An antibody Fv against a flavobacterial WG repeat protein

The surface this antibody covered, on a WG repeat-containing protein from Flavobacteriia, was a patch of strands and neighbouring loops, with aliphatic and aromatic side chains set among charged ones. All structures and binding effects here were predicted, and experiments might show otherwise.

The target sequence was: MKKYLLLLLLSVSLNGMAQEKNHYKKVFNYGEYKTDWALVQNITGTYGFINKEGKEVVPAIYLKIYPFETHKNKKYALIKNVAGAYGFIDENGQEAVKAIYWKKEEATQQLTMLTKK

The starting Fv was: VH: EVQLVQSGAEVKKPGESLKISCKGSGYTLDDQIIGWVRQMPGKGLEWMGIIDLSDSFSRYSPSFQGQVTISADKSITTAYLQWSSLKASDTAMYYCARRGPKEPVPFAYWGQGTLVTVSS VL: DIVMTQTPLSSPVTLGQPASISCRSSQSLVEDNGQTYLSWLQQRPGQPPRLLIYKVSNRASGVPDRFSGSGAGTDFTLKISRVEAEDVGVYYCMQGLQLPYTFGGGTKVEIK

The predicted pose of the binder on its target:
């Protein structure tokens, strides 16, 4: 009875891991940036995030994604697209500040304005 | 004004090593991405790779992965392109390029080029 | 990789007449932020490349208004309204959307 239960749990775990690795050059550890998300690197060298179900919550199109930082009780991550423009993604994976600012300070100012009353 | 100044022309033999440089000056901020482009004699432009001087992390075109090393010394705003063992087929003009303060796109500003000639 | 296809390979033009260069990408160059990362470069004989046009239609600093860019999605055009002697050289389109960055094969503009 216990042997069959252990084999079943192991089988499910291995299938999930195999599906994730087929799409990316590298899959980093879950939880390093945000709980339930893993940083991924596309074969073209750009970054995004997948959730525990293996679905892209952030498209793998960014040159660089920085760690999430708290701003007014919400978390945002600075991003840099391949054109060199800065923006911010929120905890839902959306560009809360569009990646159109060539200076970090300009993007940060937009984030500050967005989170202010 | 943005300037990229490259090291001078090189004449080398097959099997020799080489490191060429690209020094940036002018309006520079905390975001400095330097790219390297090869132009073989009479041919078009080929992207070799980039380096982000903020963290010295480089990315290579698949065609150049393992063929060259891109590195940087951010304290002097300088990127490098290096071969451990040159081949005659490495004879080419090599350009560095970066984005500009007004043009938020890759390769807005270009160095003058470094001609590398590899012959026996 | 995004393949960039330029036509024609050579464009001989009479001084003062227009020239038109086409560039096609193998996939859309539009990012979700609404920006389109297509640039045009000019390389005069014996000189490094120079940025002419960025993000489809924006002229770089110091570029004369006889140069214009247009297009959308995968099809782009560089036009020179009145070719001058100093416009002789090779023109390249380039995509800056994703790595690896890729260039068109070039179009040589020459006076005939």
């Amino acid at each position: 009875m216990k042997k069959y239960l252990l084999l079943l749990l192991l089988s499910v775990s291995l299938n999930g891991m195999a599906q994730e690795k087929n799409h990316y050059k590298k899959v980093f550890n879950y939880g390093e940036y945000k709980t339930d998300w893993a940083l991924v690197q596309n074969i073209t060298g750009t970054y995004g995030f997948i959730n525990k179900e293996g679905k892209e919550v952030v498209p793998a199109i960014y040159l660089k994604i920085y760690p999430f930082e708290t701003h007014k009780n919400k978390k945002y991550a600075l991003i840099k697209n391949v054109a060199g423009a800065y923006g911010f993604i929120d905890e839902n994976g959306q560009e809360a500040v569009k990646a159109i600012y060539w200076k970090k300070e300009e993007a940060t100012q937009q984030l500050t304005m967005l989170t202010k009353k | 004004e943005v300037q990229l100044v490259q090291s001078g022309a090189e004449v080398k033999k097959p099997g020799e090593s080489l490191k060429i440089s690209c020094k940036g000056s002018g309006y520079t901020l905390d975001d400095q991405i330097i790219g390297w482009v090869r132009q073989m004699p009479g041919k078009g432009l080929e992207w070799m790779g980039i380096i982000d001087l903020s963290d010295s992390f480089s990315r290579y075109s698949p065609s150049f992965q393992g063929q060259v090393t891109i590195s940087a010394d951010k304290s002097i705003t300088t990127a490098y392109l290096q071969w451990s063992s040159l081949k005659a087929s490495d004879t080419a003009m090599y350009y560095c390029a970066r984005r500009g303060p007004k043009e938020p796109v890759p390769f807005a500003y270009w160095g003058q080029g470094t001609l590398v000639t590899v012959s026996s | 990789d995004i393949v960039m296809t330029q036509t024609p390979l050579s464009s001989p033009v009479t001084l003062g007449q227009p020239a038109s260069i086409s560039c096609r990408s193998s996939q859309s160059l539009v990012e979700d932020n609404g920006q389109t990362y297509l640039s045009w470069l000019q390389q005069r004989p014996g000189q490094p490349p120079r940025l002419l046009i960025y993000k489809v239609s924006n002229r770089a600093s110091g570029v004369p208004d006889r140069f214009s860019g247009s297009g959308a999605g995968t099809d782009f055009t560089l036009k020179i309204s009145r070719v001058e002697a100093e416009d002789v050289g090779v023109y390249y389109c380039m995509q800056g959307l994703q790595l690896p960055y890729t260039f068109g094969g070039g179009t040589k503009v020459e006076i005939k």

Binder residues carry H: or L: for the heavy or light chain, and target residues have no prefix. Numbering runs sequentially along each chain, without an antibody scheme.

In the starting model, H:Asp31 and H:Asp52 formed salt bridges with Lys80, and H:Asp55 paired with Lys64. CDR-H3 met Trp102, CDR-L3 covered Val82, and CDR-L1 lay against Ile100. Each variant was built on and compared with the baseline, the best design up to that point.

The first swap, L:L97T, left the modelled interface essentially unchanged. Leucine at this CDR-L3 position only grazed Val82, as did the smaller, more polar threonine, so little seemed to depend on it. The start remained the baseline.

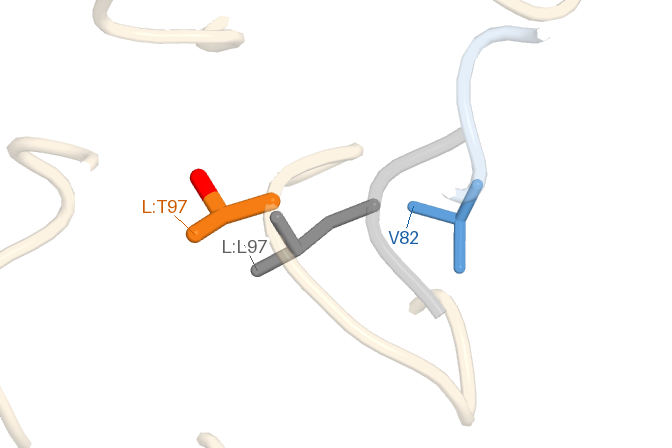
L:L97T is shown beside Val82, with the old side chain gray, the new one orange and the target blue. Each close-up shows one of several predicted models, with close polar atoms joined by dashes; the text counts only contacts that most of the models share.

With H:R99W, in CDR-H3, the modelled interface deteriorated. The arginine had rested against Trp102, whereas the variant could not be placed reliably on the target. A rigid indole may not have fitted where a flexible side chain had.

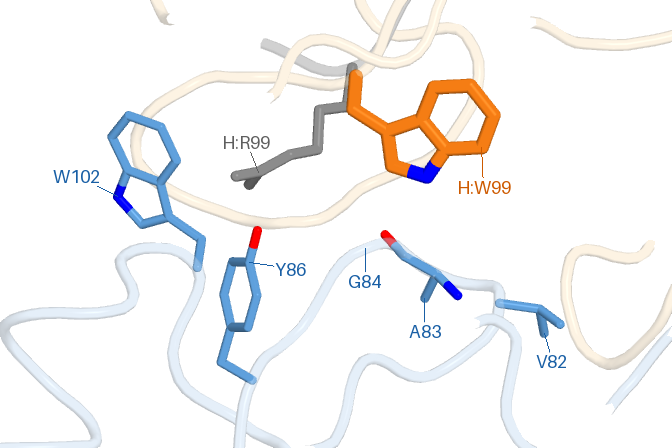
H:R99W is overlaid on the baseline pose near Val82, Tyr86 and Trp102.

H:R99W + H:P104S also made the modelled interface deteriorate. H:Pro104, in the same loop, had brushed Ala83 and Trp102, and no dependable binding geometry emerged after the swaps. Since H:R99W had been unfavourable alone, the serine's own effect remained unclear.

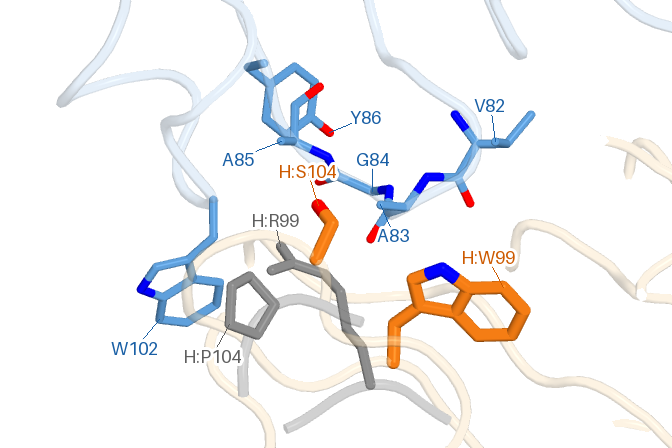
H:R99W + H:P104S is overlaid on the baseline pose near Ala83, Tyr86 and Trp102.

Next came H:I50F, in CDR-H2, and the modelled interface deteriorated. The isoleucine had only just reached Leu63, and the variant's placement was uncertain. Light contact apparently did not mean there was room for an aromatic ring.

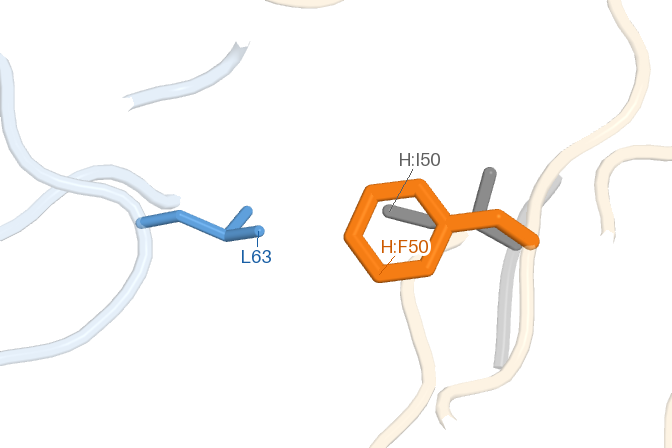
H:I50F is shown with Leu63.

After H:D31W, in CDR-H1, the modelled interface held about level. The aspartate's salt bridge to Lys80 and packing against Tyr86 disappeared, and tryptophan found no lasting partner. Elsewhere, L:Gln35 lost contact with Ile100, while H:Ser54 gained a hydrogen bond to Lys80, perhaps in compensation. The swap was not kept.

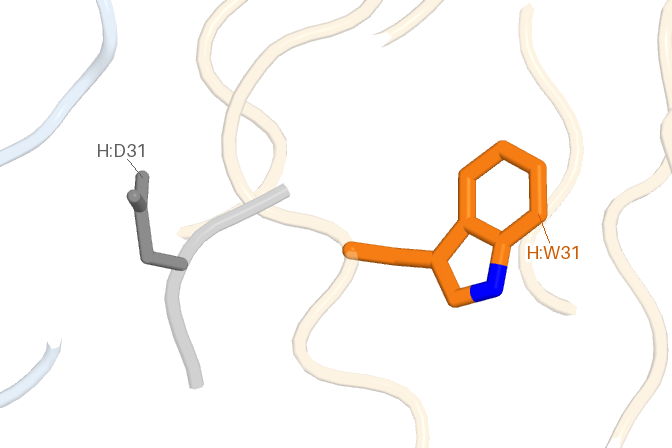
H:D31W is shown with the old binder overlaid on the new pose and no target residue close enough to draw.

Under H:I50W + H:D55Y, the modelled interface deteriorated. These CDR-H2 swaps put a large ring at the position near Leu63 and removed the carboxylate paired with Lys64, leaving no trustworthy pose. Crowding, the lost charge or both could have been responsible.

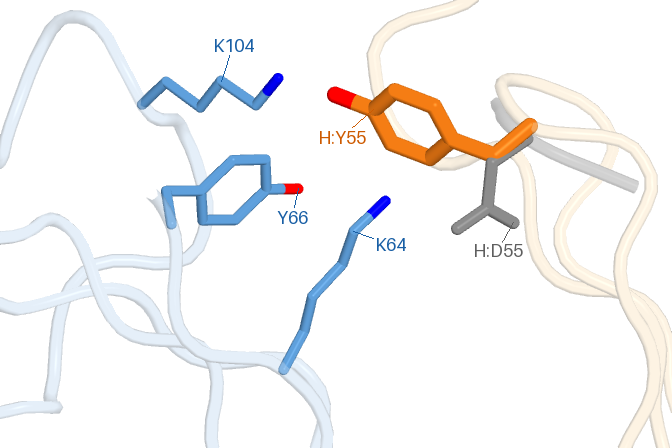
H:D55Y is overlaid on the baseline pose near Lys64, Tyr66 and Lys104.

L:L99S, in CDR-L3, caused the modelled interface to deteriorate. The leucine had nestled against Val82, and with serine the Fv had no convincing placement. A small hydroxyl side chain probably could not replace that hydrophobic contact.

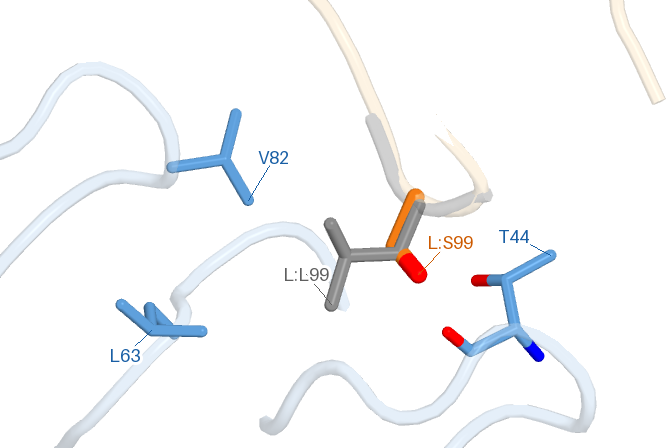
L:L99S is overlaid on the baseline pose near Thr44, Leu63 and Val82.

With H:P101T + L:L99S, the modelled interface deteriorated again. The backbone of H:Pro101 had hydrogen-bonded to Trp102, but the new complex was too uncertain to read. Losing the leucine against Val82 may have been enough to explain the result. The baseline was still the starting design.

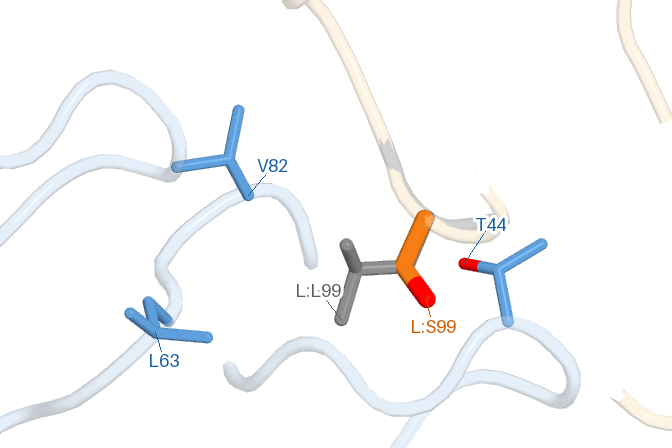
L:L99S from the paired variant is overlaid on the baseline pose near Thr44, Leu63 and Val82.

L:D32I + L:L97T improved the modelled interface greatly. In CDR-L1, L:Asp32 had lacked a stable partner, whereas isoleucine packed against Ile61 and Glu95. The threonine still only skimmed Val82 and had been neutral alone, so the isoleucine probably supplied the gain. It added nonpolar contact and removed a negative charge near a target glutamate. Both swaps entered the baseline.

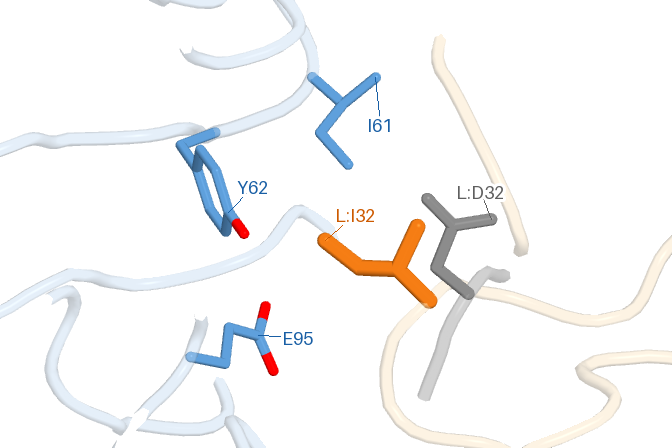
L:D32I is shown with Ile61, Tyr62 and Glu95.

H:F57E followed, in CDR-H2, and the modelled interface improved. Phenylalanine had simply leaned on Tyr47, while glutamate kept that packing and hydrogen-bonded to Gln41 and Tyr47. Satisfying these polar groups seemed to outweigh the loss of packing between H:Arg99 and Trp102. The swap was carried forward.

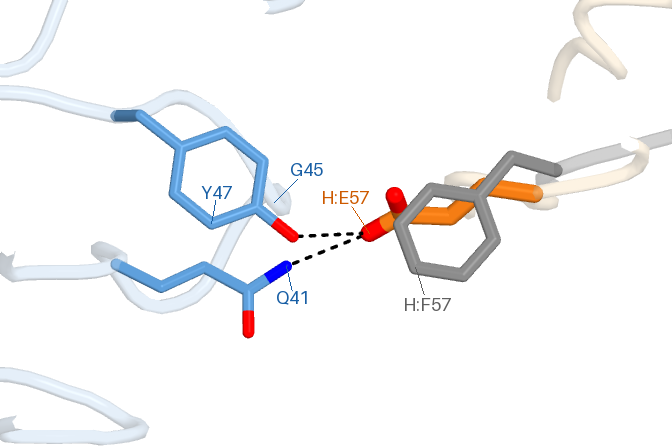
H:F57E is shown with Gln41, Gly45 and Tyr47.

H:D31E made no appreciable difference to the modelled interface. In this baseline, the aspartate made only glancing contact with Lys80, Tyr86 and Trp102. The longer glutamate hydrogen-bonded to Tyr86, and H:Arg59 gained a bond to the Gly45 backbone. The contacts did not explain why this brought no benefit, and aspartate stayed.

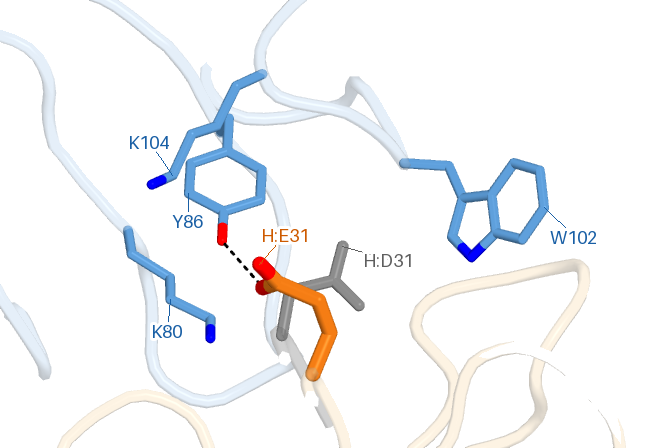
H:D31E is shown with Lys80, Tyr86, Trp102 and Lys104.

With H:P101V, in CDR-H3, the modelled interface improved. The proline by then scarcely reached Trp102, but valine packed against it, plausibly because its branched, nonpolar side chain suited the indole. H:Arg59 also gained a hydrogen bond to the Gly45 backbone, while H:Pro104 lost its packing against Ala83. This variant became the baseline.

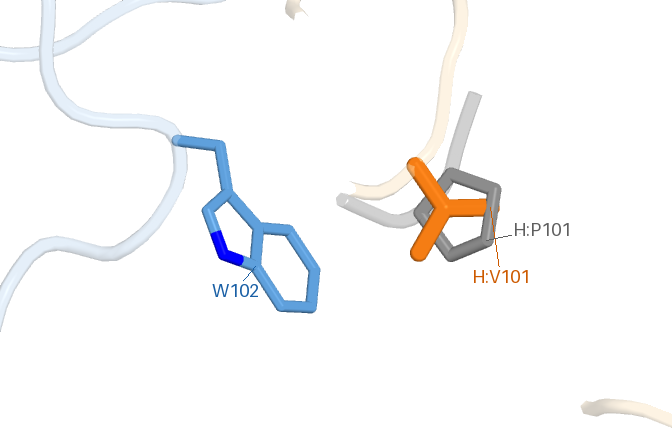
H:P101V is shown with Trp102.

L:E31D + L:G96A improved the modelled interface further. L:Glu31 had sat near the similarly charged Glu95, whereas the shorter aspartate lightly touched Asn81, possibly easing repulsion. In CDR-L3, alanine grazed Ala83 as well as Val82, which glycine had already brushed.

The heavy chain's contacts shifted too. H:Arg99 regained its packing against Trp102 and hydrogen-bonded to that residue's backbone, and the backbone of H:Gly100 bonded to Trp102 as well. Meanwhile, H:Ile33 lost its packing with Leu63, as did H:Arg59 and H:Pro62 with Thr44. Neither swap was tested alone, so the credit went to the pair, and both were kept.

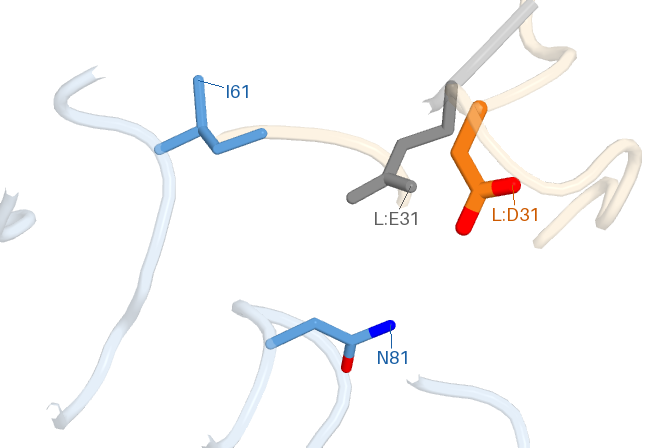
L:E31D is shown with Ile61 and Asn81.

With H:G100K + L:N33D, the modelled interface deteriorated sharply. H:Gly100 had supplied a backbone bond to Trp102, while L:Asn33 had hydrogen-bonded to Glu95 and lain against Lys98 and Ile100. The variant yielded no reliable arrangement. Lysine may have strained or crowded CDR-H3, and aspartate may have repelled Glu95, but their effects could not be separated. Neither was kept.

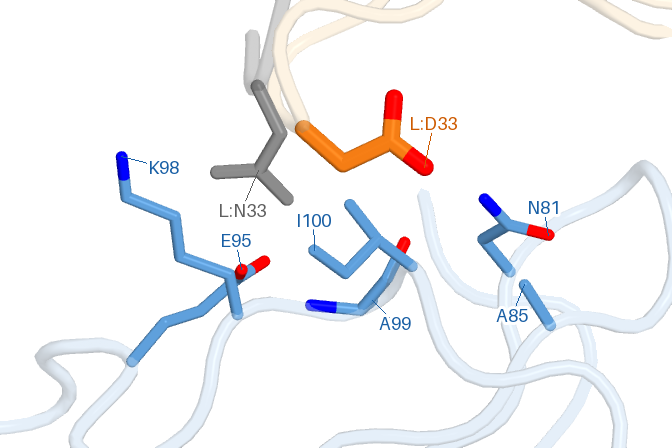
L:N33D is overlaid on the baseline pose near Glu95, Lys98 and Ile100.

The best design overall thus carried H:F57E + H:P101V + L:E31D + L:D32I + L:G96A + L:L97T. Its modelled interface was greatly improved over the start and was predicted with confidence.

Its sequence was: VH: EVQLVQSGAEVKKPGESLKISCKGSGYTLDDQIIGWVRQMPGKGLEWMGIIDLSDSESRYSPSFQGQVTISADKSITTAYLQWSSLKASDTAMYYCARRGVKEPVPFAYWGQGTLVTVSS VL: DIVMTQTPLSSPVTLGQPASISCRSSQSLVDINGQTYLSWLQQRPGQPPRLLIYKVSNRASGVPDRFSGSGAGTDFTLKISRVEAEDVGVYYCMQATQLPYTFGGGTKVEIK

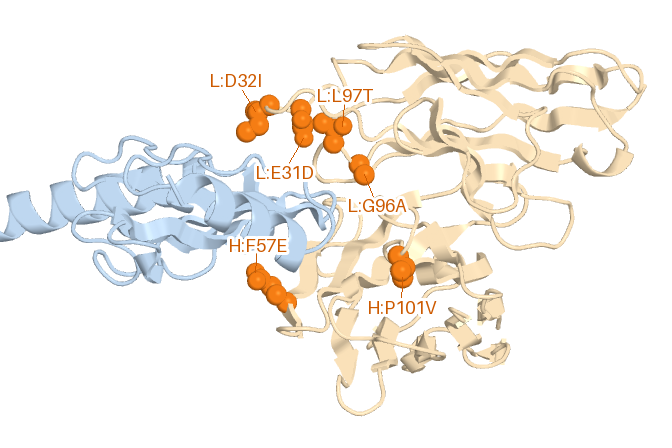
The final complex is shown with the target pale blue, the binder pale orange and the side chains that differ from the start as orange spheres.

Taken together, the predictions favoured acidic side chains facing the target's lysines, with H:Asp31 and H:Asp52 at Lys80 and H:Asp55 at Lys64, although H:Asp31 tolerated replacement. They favoured a hydrogen-bond acceptor, H:Glu57, at Gln41 and Tyr47, and aliphatic side chains at the nonpolar spots: L:Ile32 at Ile61, H:Ile50 at Leu63 and L:Leu99 at Val82. H:Arg59 and L:Tyr101 added bonds to the target backbone.

Around Trp102, the preferred loop held H:Arg99, H:Gly100, H:Val101 and H:Pro104, though the valine's packing was no longer evident in the final model. Near Glu95, the preferred design had a neutral amide, L:Asn33, and less negative charge close by. The predictions argued against aromatic bulk in place of H:Ile50 or H:Arg99, against serine in place of L:Leu99, and against the combination H:G100K + L:N33D.